# Tuning a minibinder against a bacterial DUF4433 protein

The target is a bacterial DUF4433 domain-containing protein. Its binding site combines an exposed strand with neighbouring helices and loops, and includes several tryptophans and arginines.

Target sequence: MRLFHFSENADIDRFVPRPVRTPAQRPAGMAWLNGPLVWAIAQAHQRLYLFPRECPRIVMWATGETADVDRKAWLGDMAPGMEAVAYVEQSWAERLGHAALARYEFPTESFVDIHDVGMWVSPETVVPDAVARITDLPDALSACRTELRFVESLLPFKPVWNSTVHASGIRLRNAAGWH

The binder has 66 residues, with three strands, two helices and an acidic tail.

Starting sequence: MYMEGRIKPENEREELEELMEQFWELFDEDTDDEADVLNVQLKRDPDGDFYVQVYLHDDPDDDDDQ

The predicted pose of the binder on its target:
């Protein structure tokens, strides 16, 4: 099992636990998730973060709980060999195509799985084991079996959350007309 | 923000649709517009009933202070 952290900043020597910027209401006994923590993404879910930091995106895939009708409706046109679809607004296509990210790999011993789509957290300072530069994000997404699609707006995709298809929405505050 | 709702096994699709409509109304009225990560997870409890967990993470991956 490998844990990553993606950043546009390639000069981070160590990751110090930080509280979240806006504390969230949490289930009983889970208030500690507001921090201070270091956050990592498991390799299996890295497709969620192969984007410029501020790029709004909706990423969809089928799980064991996904009904066949929903799979066909939302994922039925997915290219062979792909596991997920990522929707990005066309206005981000140039920025995404030219972006570079640093992928930090973390030692795992201090991390705890919070069972939220591959997110792991550490209450301790983490020094990366390795740093890699990712310079072709569309290619990196394809290598993760993630089909990248550009659309005029993410708004028409809100109904996916009324279905049994899993969807993660990231940086949606930056999506055109999202509010 | 965290929200959870139970889905009856007999009308799972209709219950999911209704529950998510209620969550979207709450998001529009009470949720911080700056939410960074929205994950909606459909799970089964030990009795086999579906439930939905909705997580909003405001800034789980902010590097600005590193």
């Amino acid at each position: 099992m490998r844990l990553f952290h993606f950043s546009e900043n390639a000069d981070i020597d160590r990751f110090v636990p930080r509280p979240v910027r806006t504390p969230a209401q949490r289930p009983a006994g889970m208030a500690w998730l507001n921090g201070p923590l270091v956050w990592a993404i498991a390799q299996a879910h890295q497709r969620l973060y192969l984007f410029p930091r501020e790029c709004p995106r909706i990423v969809m895939w089928a799980t064991g709980e996904t009904a066949d009708v929903d799979r066909k409706a939302w994922l039925g046109d997915m290219a062979p060999g792909m596991e997920a679809v990522a929707y990005v607004e066309q206005s981000w296509a140039e920025r995404l195509g030219h972006a570079a990210l640093a992928r930090y790999e973390f030692p795992t011993e201090s991390f705890v799985d919070i069972h939220d789509v591959g997110m792991w957290v550490s209450p301790e300072t983490v020094v990366p084991d390795a740093v890699a530069r990712i310079t072709d994000l569309p290619d990196a997404l394809s290598a993760c079996r993630t089909e990248l699609r550009f659309v005029e707006s993410l708004l028409p995709f809100k109904p996916v959350w009324n279905s049994t298809v899993h969807a993660s929405g990231i940086r949606l505050r930056n999506a055109a007309g999202w509010h | 923000m965290y929200m959870e709702g139970r889905i009856k096994p007999e009308n799972e699709r209709e219950e999911l649709e209704e529950l998510m409509e209620q969550f979207w109304e709450l998001f529009d009225e009470d949720t911080d517009d700056e939410a960074d990560v929205l994950n909606v997870q459909l799970k089964r409890d030990p009795d086999g009933d579906f439930y939905v967990q909705v997580y909003l993470h405001d800034d789980p991956d902010d590097d600005d202070d590193q």

All structures and binding effects here are model predictions, so experiments might show something different. Each round makes substitutions in the baseline, the best design so far.

## Round 1: M1L, D36S, D65E

Q: Binder M1 grazes the target, D36 pairs backbones with target R171 and salt-bridges target R173, and D65 salt-bridges target R18. Tighter or looser binding after these substitutions?

A: Tighter, the prediction says, and all three enter the baseline. S36 keeps the backbone pairing and hydrogen-bonds to target R171 and R173. L1 rests on target P27, while binder E65 has no lasting contact. Serine seems an adequate partner for these arginines, though its contribution is not isolated.

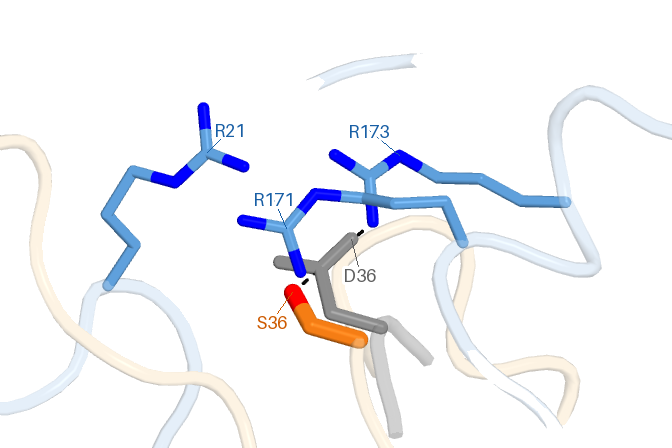
D36S beside target R171 and R173, with the old side chain gray, the new one orange and target residues blue. Throughout, dashed lines are the polar contacts of just the one model drawn; the discussion ignores those that don't recur across predictions.

## Round 2: M20Y, Y55D

Q: M20, in the first helix, lies against target W161, and Y55, in the third strand, against target D116. Is this variant a poorer binder than the baseline?

A: Yes, it is predicted to be far poorer, and the baseline stays. No reliable bound arrangement emerges. Tyrosine may fit less easily than flexible methionine, and D55 would put a negative charge near target D116.

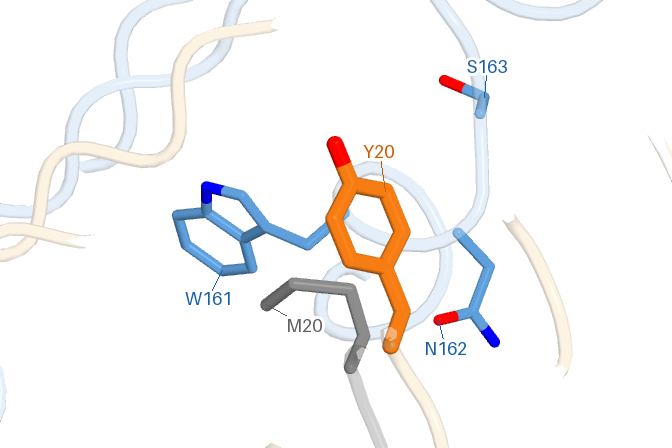
M20Y with target W161, N162 and S163.

## Round 3: M20W, R44H, H57V

Q: M20 touches target W161, R44 salt-bridges target E65, and H57 leans on target W39 while hydrogen-bonding to target D116. Does the variant gain or lose affinity?

A: It loses a great deal of predicted affinity and is dropped. Its placement is uncertain, but tryptophan may crowd position 20, histidine is a poor salt-bridge partner, and valine's side chain cannot hydrogen-bond.

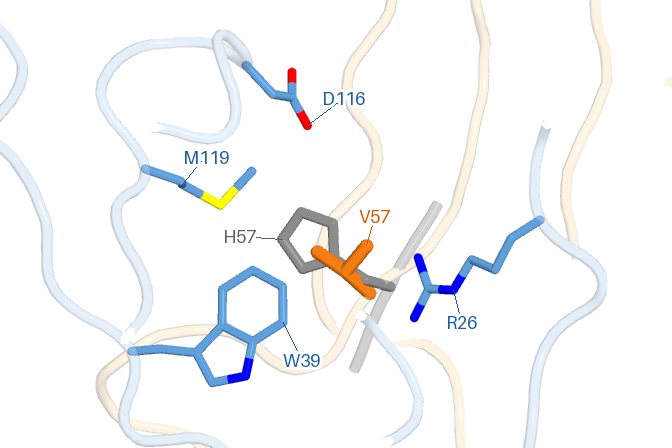
H57V with target R26, W39, D116 and M119.

## Round 4: E34R, L42I

Q: Loop residue E34 salt-bridges target R21 and touches target T22. L42, in the second strand, sits against target E65 and T164. Verdict on this pair?

A: Strongly detrimental to modelled binding, so neither is kept. There is no trustworthy complex to inspect. Charge reversal beside target R21 is a plausible cause, although isoleucine's different branching could also matter.

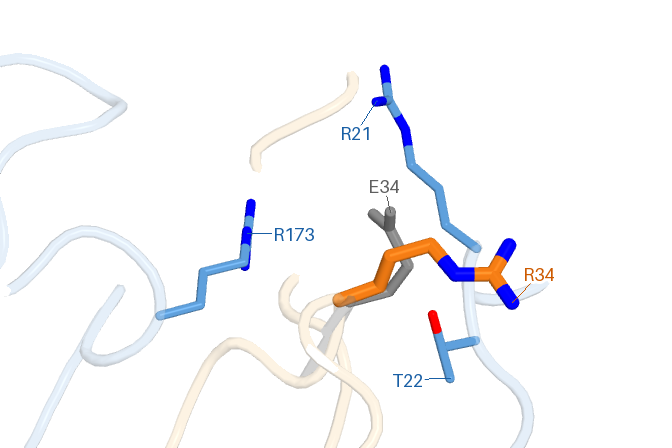
E34R with target R21, T22 and R173.

## Round 5: Y2L, V40I, L42Y

Q: Y2 brushes target Q25. V40 contacts target W161 and hydrogen-bonds through its backbone to target H166, while L42 meets target E65 and T164. Does this variant improve binding?

A: No, it is a predicted regression, and the baseline holds. L2 stays peripheral, I40 pairs backbones with target A167, and Y42 trades target E65 for target H166. Elsewhere, the first helix loses contacts with target N162 and W178, so bulkier strand residues may be nudging it aside.

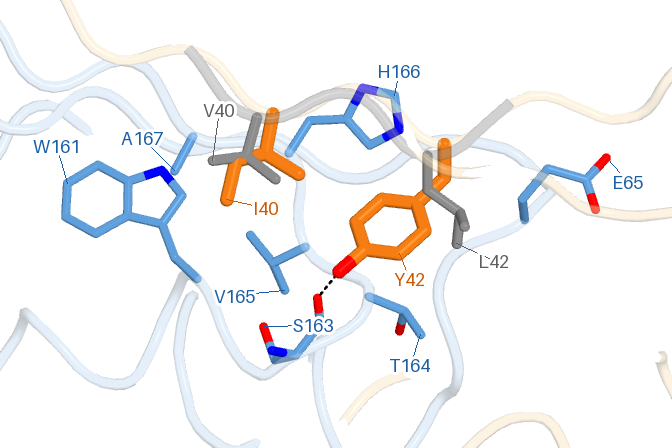
L42Y and V40I with target E65, W161, T164, H166 and A167.

## Round 6: E34F, D64S

Q: E34 pairs with target R21, and D64, in the second helix, only skims target R18. What is the expected affinity change?

A: A decrease, so both are discarded. S64 settles against target R18, but F34 merely grazes target R173. Losing the salt bridge may be the cost, which would also fit round 4.

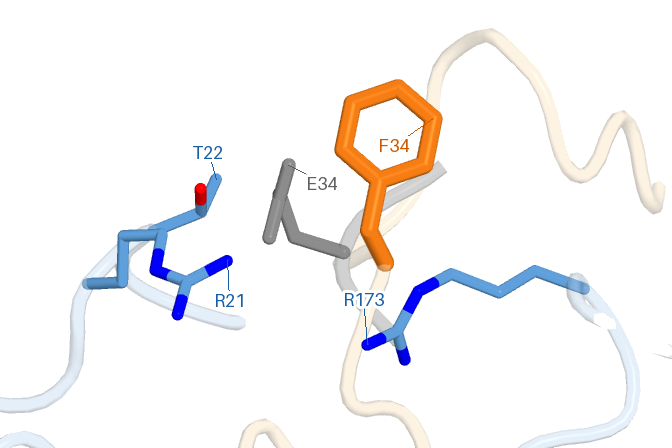
E34F with target R21, T22 and R173.

## Round 7: L1V, L38K

Q: L1 touches target P27. L38, in the second strand, nestles against target W161 and pairs backbones with target G169. Tighter or looser after these substitutions?

A: Far looser in the prediction, with no dependable binding geometry, and the baseline stays. The likelier culprit is L38K, which would bury a charge in a hydrophobic patch, though L1V is not tested alone.

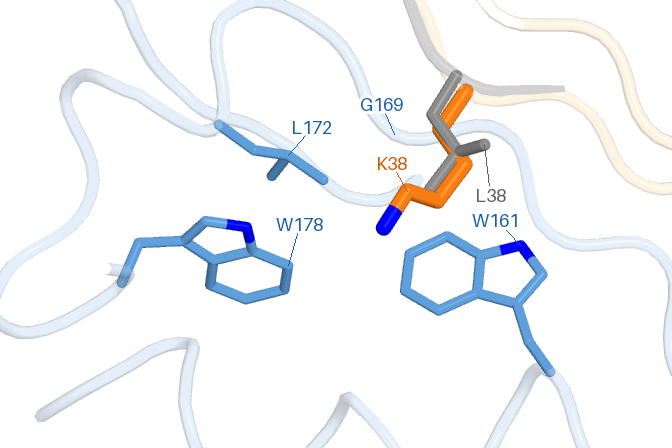
L38K with target W161, G169, L172 and W178.

## Round 8: Y55Q, D58T, D63T

Q: In the third strand, Y55 meets target D116 and D58 meets target V20. D63, in the second helix, hardly reaches target R18. Is this variant a poorer binder?

A: Yes, it is computed to be poorer and is set aside. Q55 and T58 keep the same partners, and T63 makes only glancing contacts. These contacts do not clearly explain the loss.

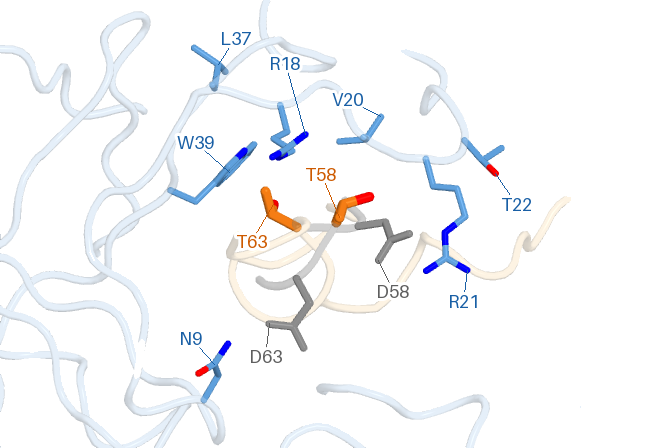
D58T and D63T with target R18, V20, L37 and W39.

## Round 9: E29K, Q41K, D58P, D63N

Q: E29, in the first helix, has no stable partner. Strand residue Q41 hydrogen-bonds to target H115 and D116 and touches target V117. D58 meets target V20, and D63 skims target R18. Does the variant gain or lose affinity?

A: It gains a great deal of predicted affinity, and all four join the baseline. N63 tucks against target H5, F15 and W39, hydrogen-bonding to the histidine and to the tryptophan's backbone. P58 adds contact with target W39, K41 keeps only the bond to target H115, and K29 stays unengaged.

A neutral amide and a proline ring plausibly suit this aromatic patch, though neither is tested alone. Round 8 removes the same two charges, so shape and hydrogen bonding probably matter too.

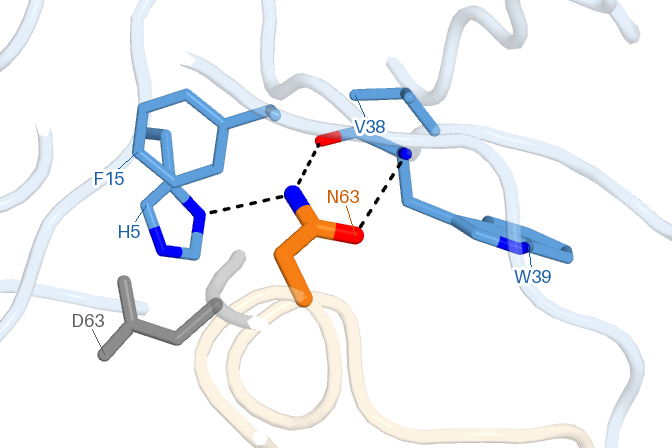
D63N with target H5, F15 and W39, the old binder overlaid on the new pose.

## Round 10: F27L, K41Q, P58G, D61N

Q: F27, in the first helix, lies against target R173 and W178, and K41 bonds to target H115. P58 contacts target V20 and W39, and D61 touches target R53. Verdict?

A: Strongly detrimental to predicted binding, and none is kept. Q41 regains its earlier contacts and N61's backbone bonds to target R53, but L27 and G58 both disengage. Losing the packing of two rings is a likely reason, perhaps compounded by glycine's flexibility.

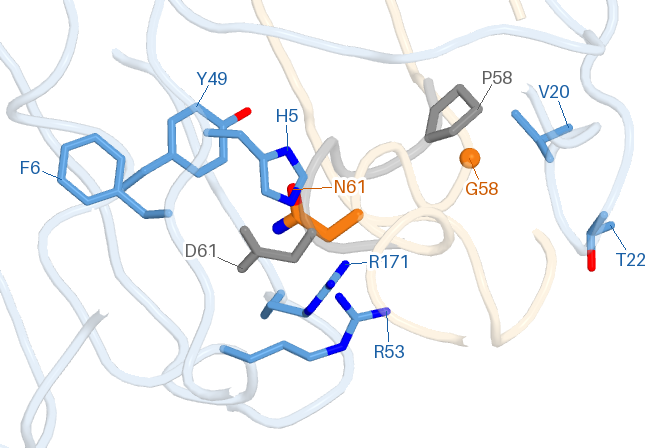
D61N and P58G with target V20, Y49 and R53.

## Round 11: L38Y, R44V

Q: L38 fits against target W161 and G169, while R44's backbone now hydrogen-bonds to target E65. Does this variant improve binding?

A: No, it is a large predicted regression, and the baseline stands. The binder cannot be placed with confidence. Together with round 7, this suggests that position 38 needs a hydrophobic side chain of moderate size, although R44V may contribute.

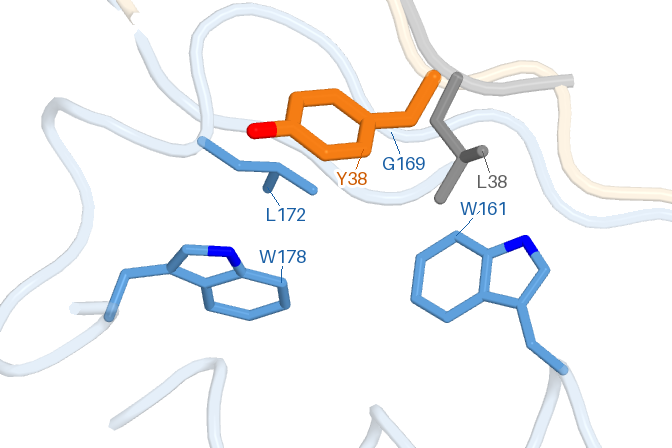
L38Y with target W161, G169, L172 and W178.

## Round 12: R13S, K43Y, N63K, D64L

Q: R13, in the first helix, salt-bridges target D70, and K43 brushes target E65. N63 occupies the aromatic patch, and D64 now hydrogen-bonds to target H5 and S7. What affinity change is expected?

A: A decrease, so the variant is dropped. S13 loses contact, Y43 remains marginal, and K63 keeps only target W39. L64 finds target F15, V38 and W39, but this packing apparently cannot repay the lost salt bridge and hydrogen bonds.

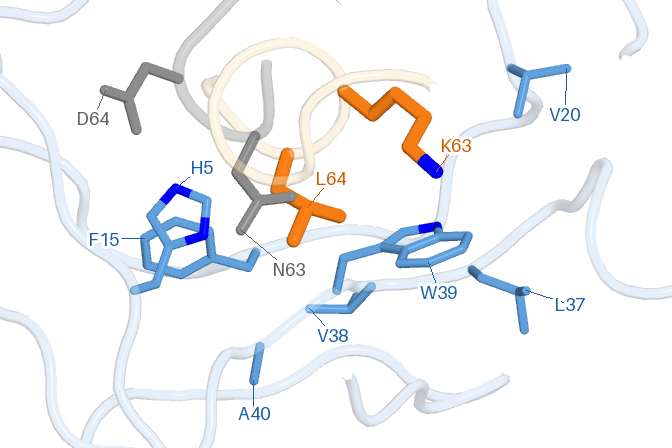
D64L and N63K with target H5, F15, V38 and W39, the old binder overlaid on the new pose.

## Round 13: E17R, H57N

Q: E17, in the first helix, rests on target N162. H57 hydrogen-bonds to target D116 and touches target M119. Tighter or looser after this pair?

A: Tighter, as modelled, and both are carried forward. R17 keeps the same partner. N57 retains histidine's contacts, adds a hydrogen bond to target R26 and meets target W39. Its compact amide may bridge the polar groups better, though E17R could share the credit.

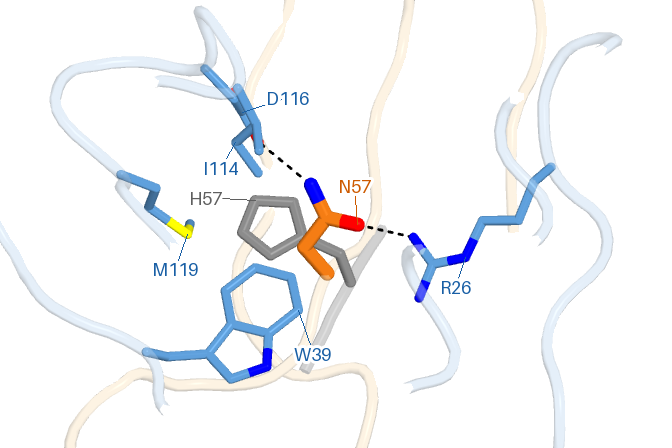
H57N with target R26, W39, D116 and M119.

## Round 14: D30L, D32N

Q: In the loop after the first helix, D30's backbone bonds to target R173 and D32 touches target T22. Is this variant a poorer binder?

A: Yes, far poorer by prediction, and the baseline is unchanged. No convincing complex forms in the model. Removing two acids may weaken attraction to the target's arginines or alter the loop's shape.

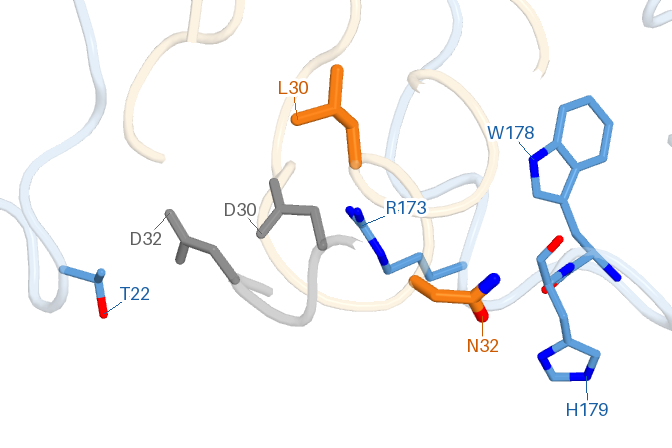
D32N and D30L with target T22, R173 and W178, overlaid on the baseline's pose.

## Round 15: E34S, K43Y, D61V, E65Y

Q: E34 contacts target V20 and R21, K43 grazes target E65, and D61 meets target R53. The binder's own E65 now touches target R18 and salt-bridges target R53. Does this variant improve binding?

A: No, it is a computed regression and is not kept. S34 bonds to target T22, Y43 stays marginal, V61 meets target F6 and Y49, and Y65 spreads over the patch around target F15. Meanwhile, N63 loses its hydrogen bond to target H5 and its contact with target F15. Tyrosine may be competing with N63, and removing three acids could also hurt.

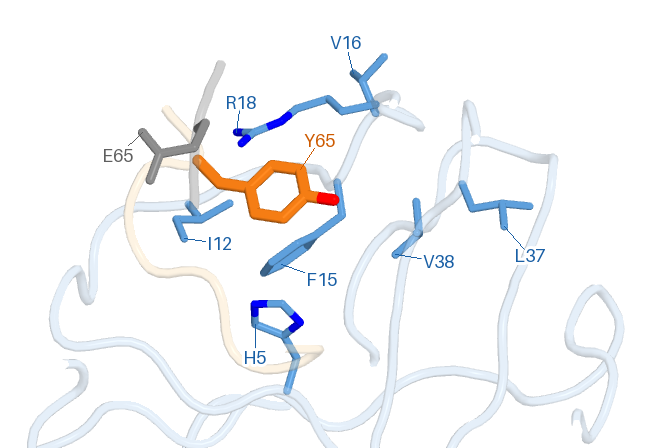
E65Y with target H5, I12, F15, V16 and R18.

## The resulting design

The best design comes from round 13 and is predicted to bind far better than the start, with a confidently modelled interface. It carries M1L, E17R, E29K, D36S, Q41K, H57N, D58P, D63N and D65E.

Final sequence: LYMEGRIKPENEREELRELMEQFWELFDKDTDDEASVLNVKLKRDPDGDFYVQVYLNPDPDDNDEQ

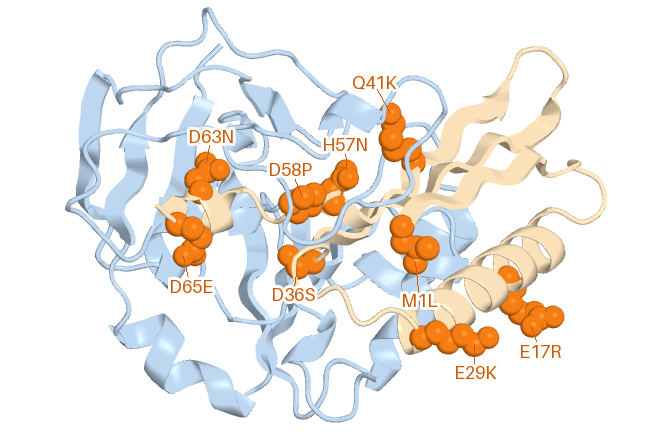
The whole final complex, with the target pale blue, the binder pale orange and side chains that differ from the start as orange spheres.

## What this target wants

Every round combines substitutions, so preferences at single positions are inferences. The predictions favor a binder strand that pairs with target R171 and G169 through positions 36 and 38. Around it, hydrophobic M20, W24, F27, L38 and V40 cover target W161 and W178.

Near target W39, they favor a small amide at 57, proline at 58 and asparagine at 63, combining close packing with hydrogen bonds. They also favor keeping R13 opposite target D70, and acids in the binder's 30–34 loop and around N63, near the target's arginines.

The changes to avoid, on these predictions, are large aromatics at 20, charge or extra bulk at 38, loss of the rings at 27 and 58, replacement of E34, and trading the tail's polar contacts for hydrophobic ones.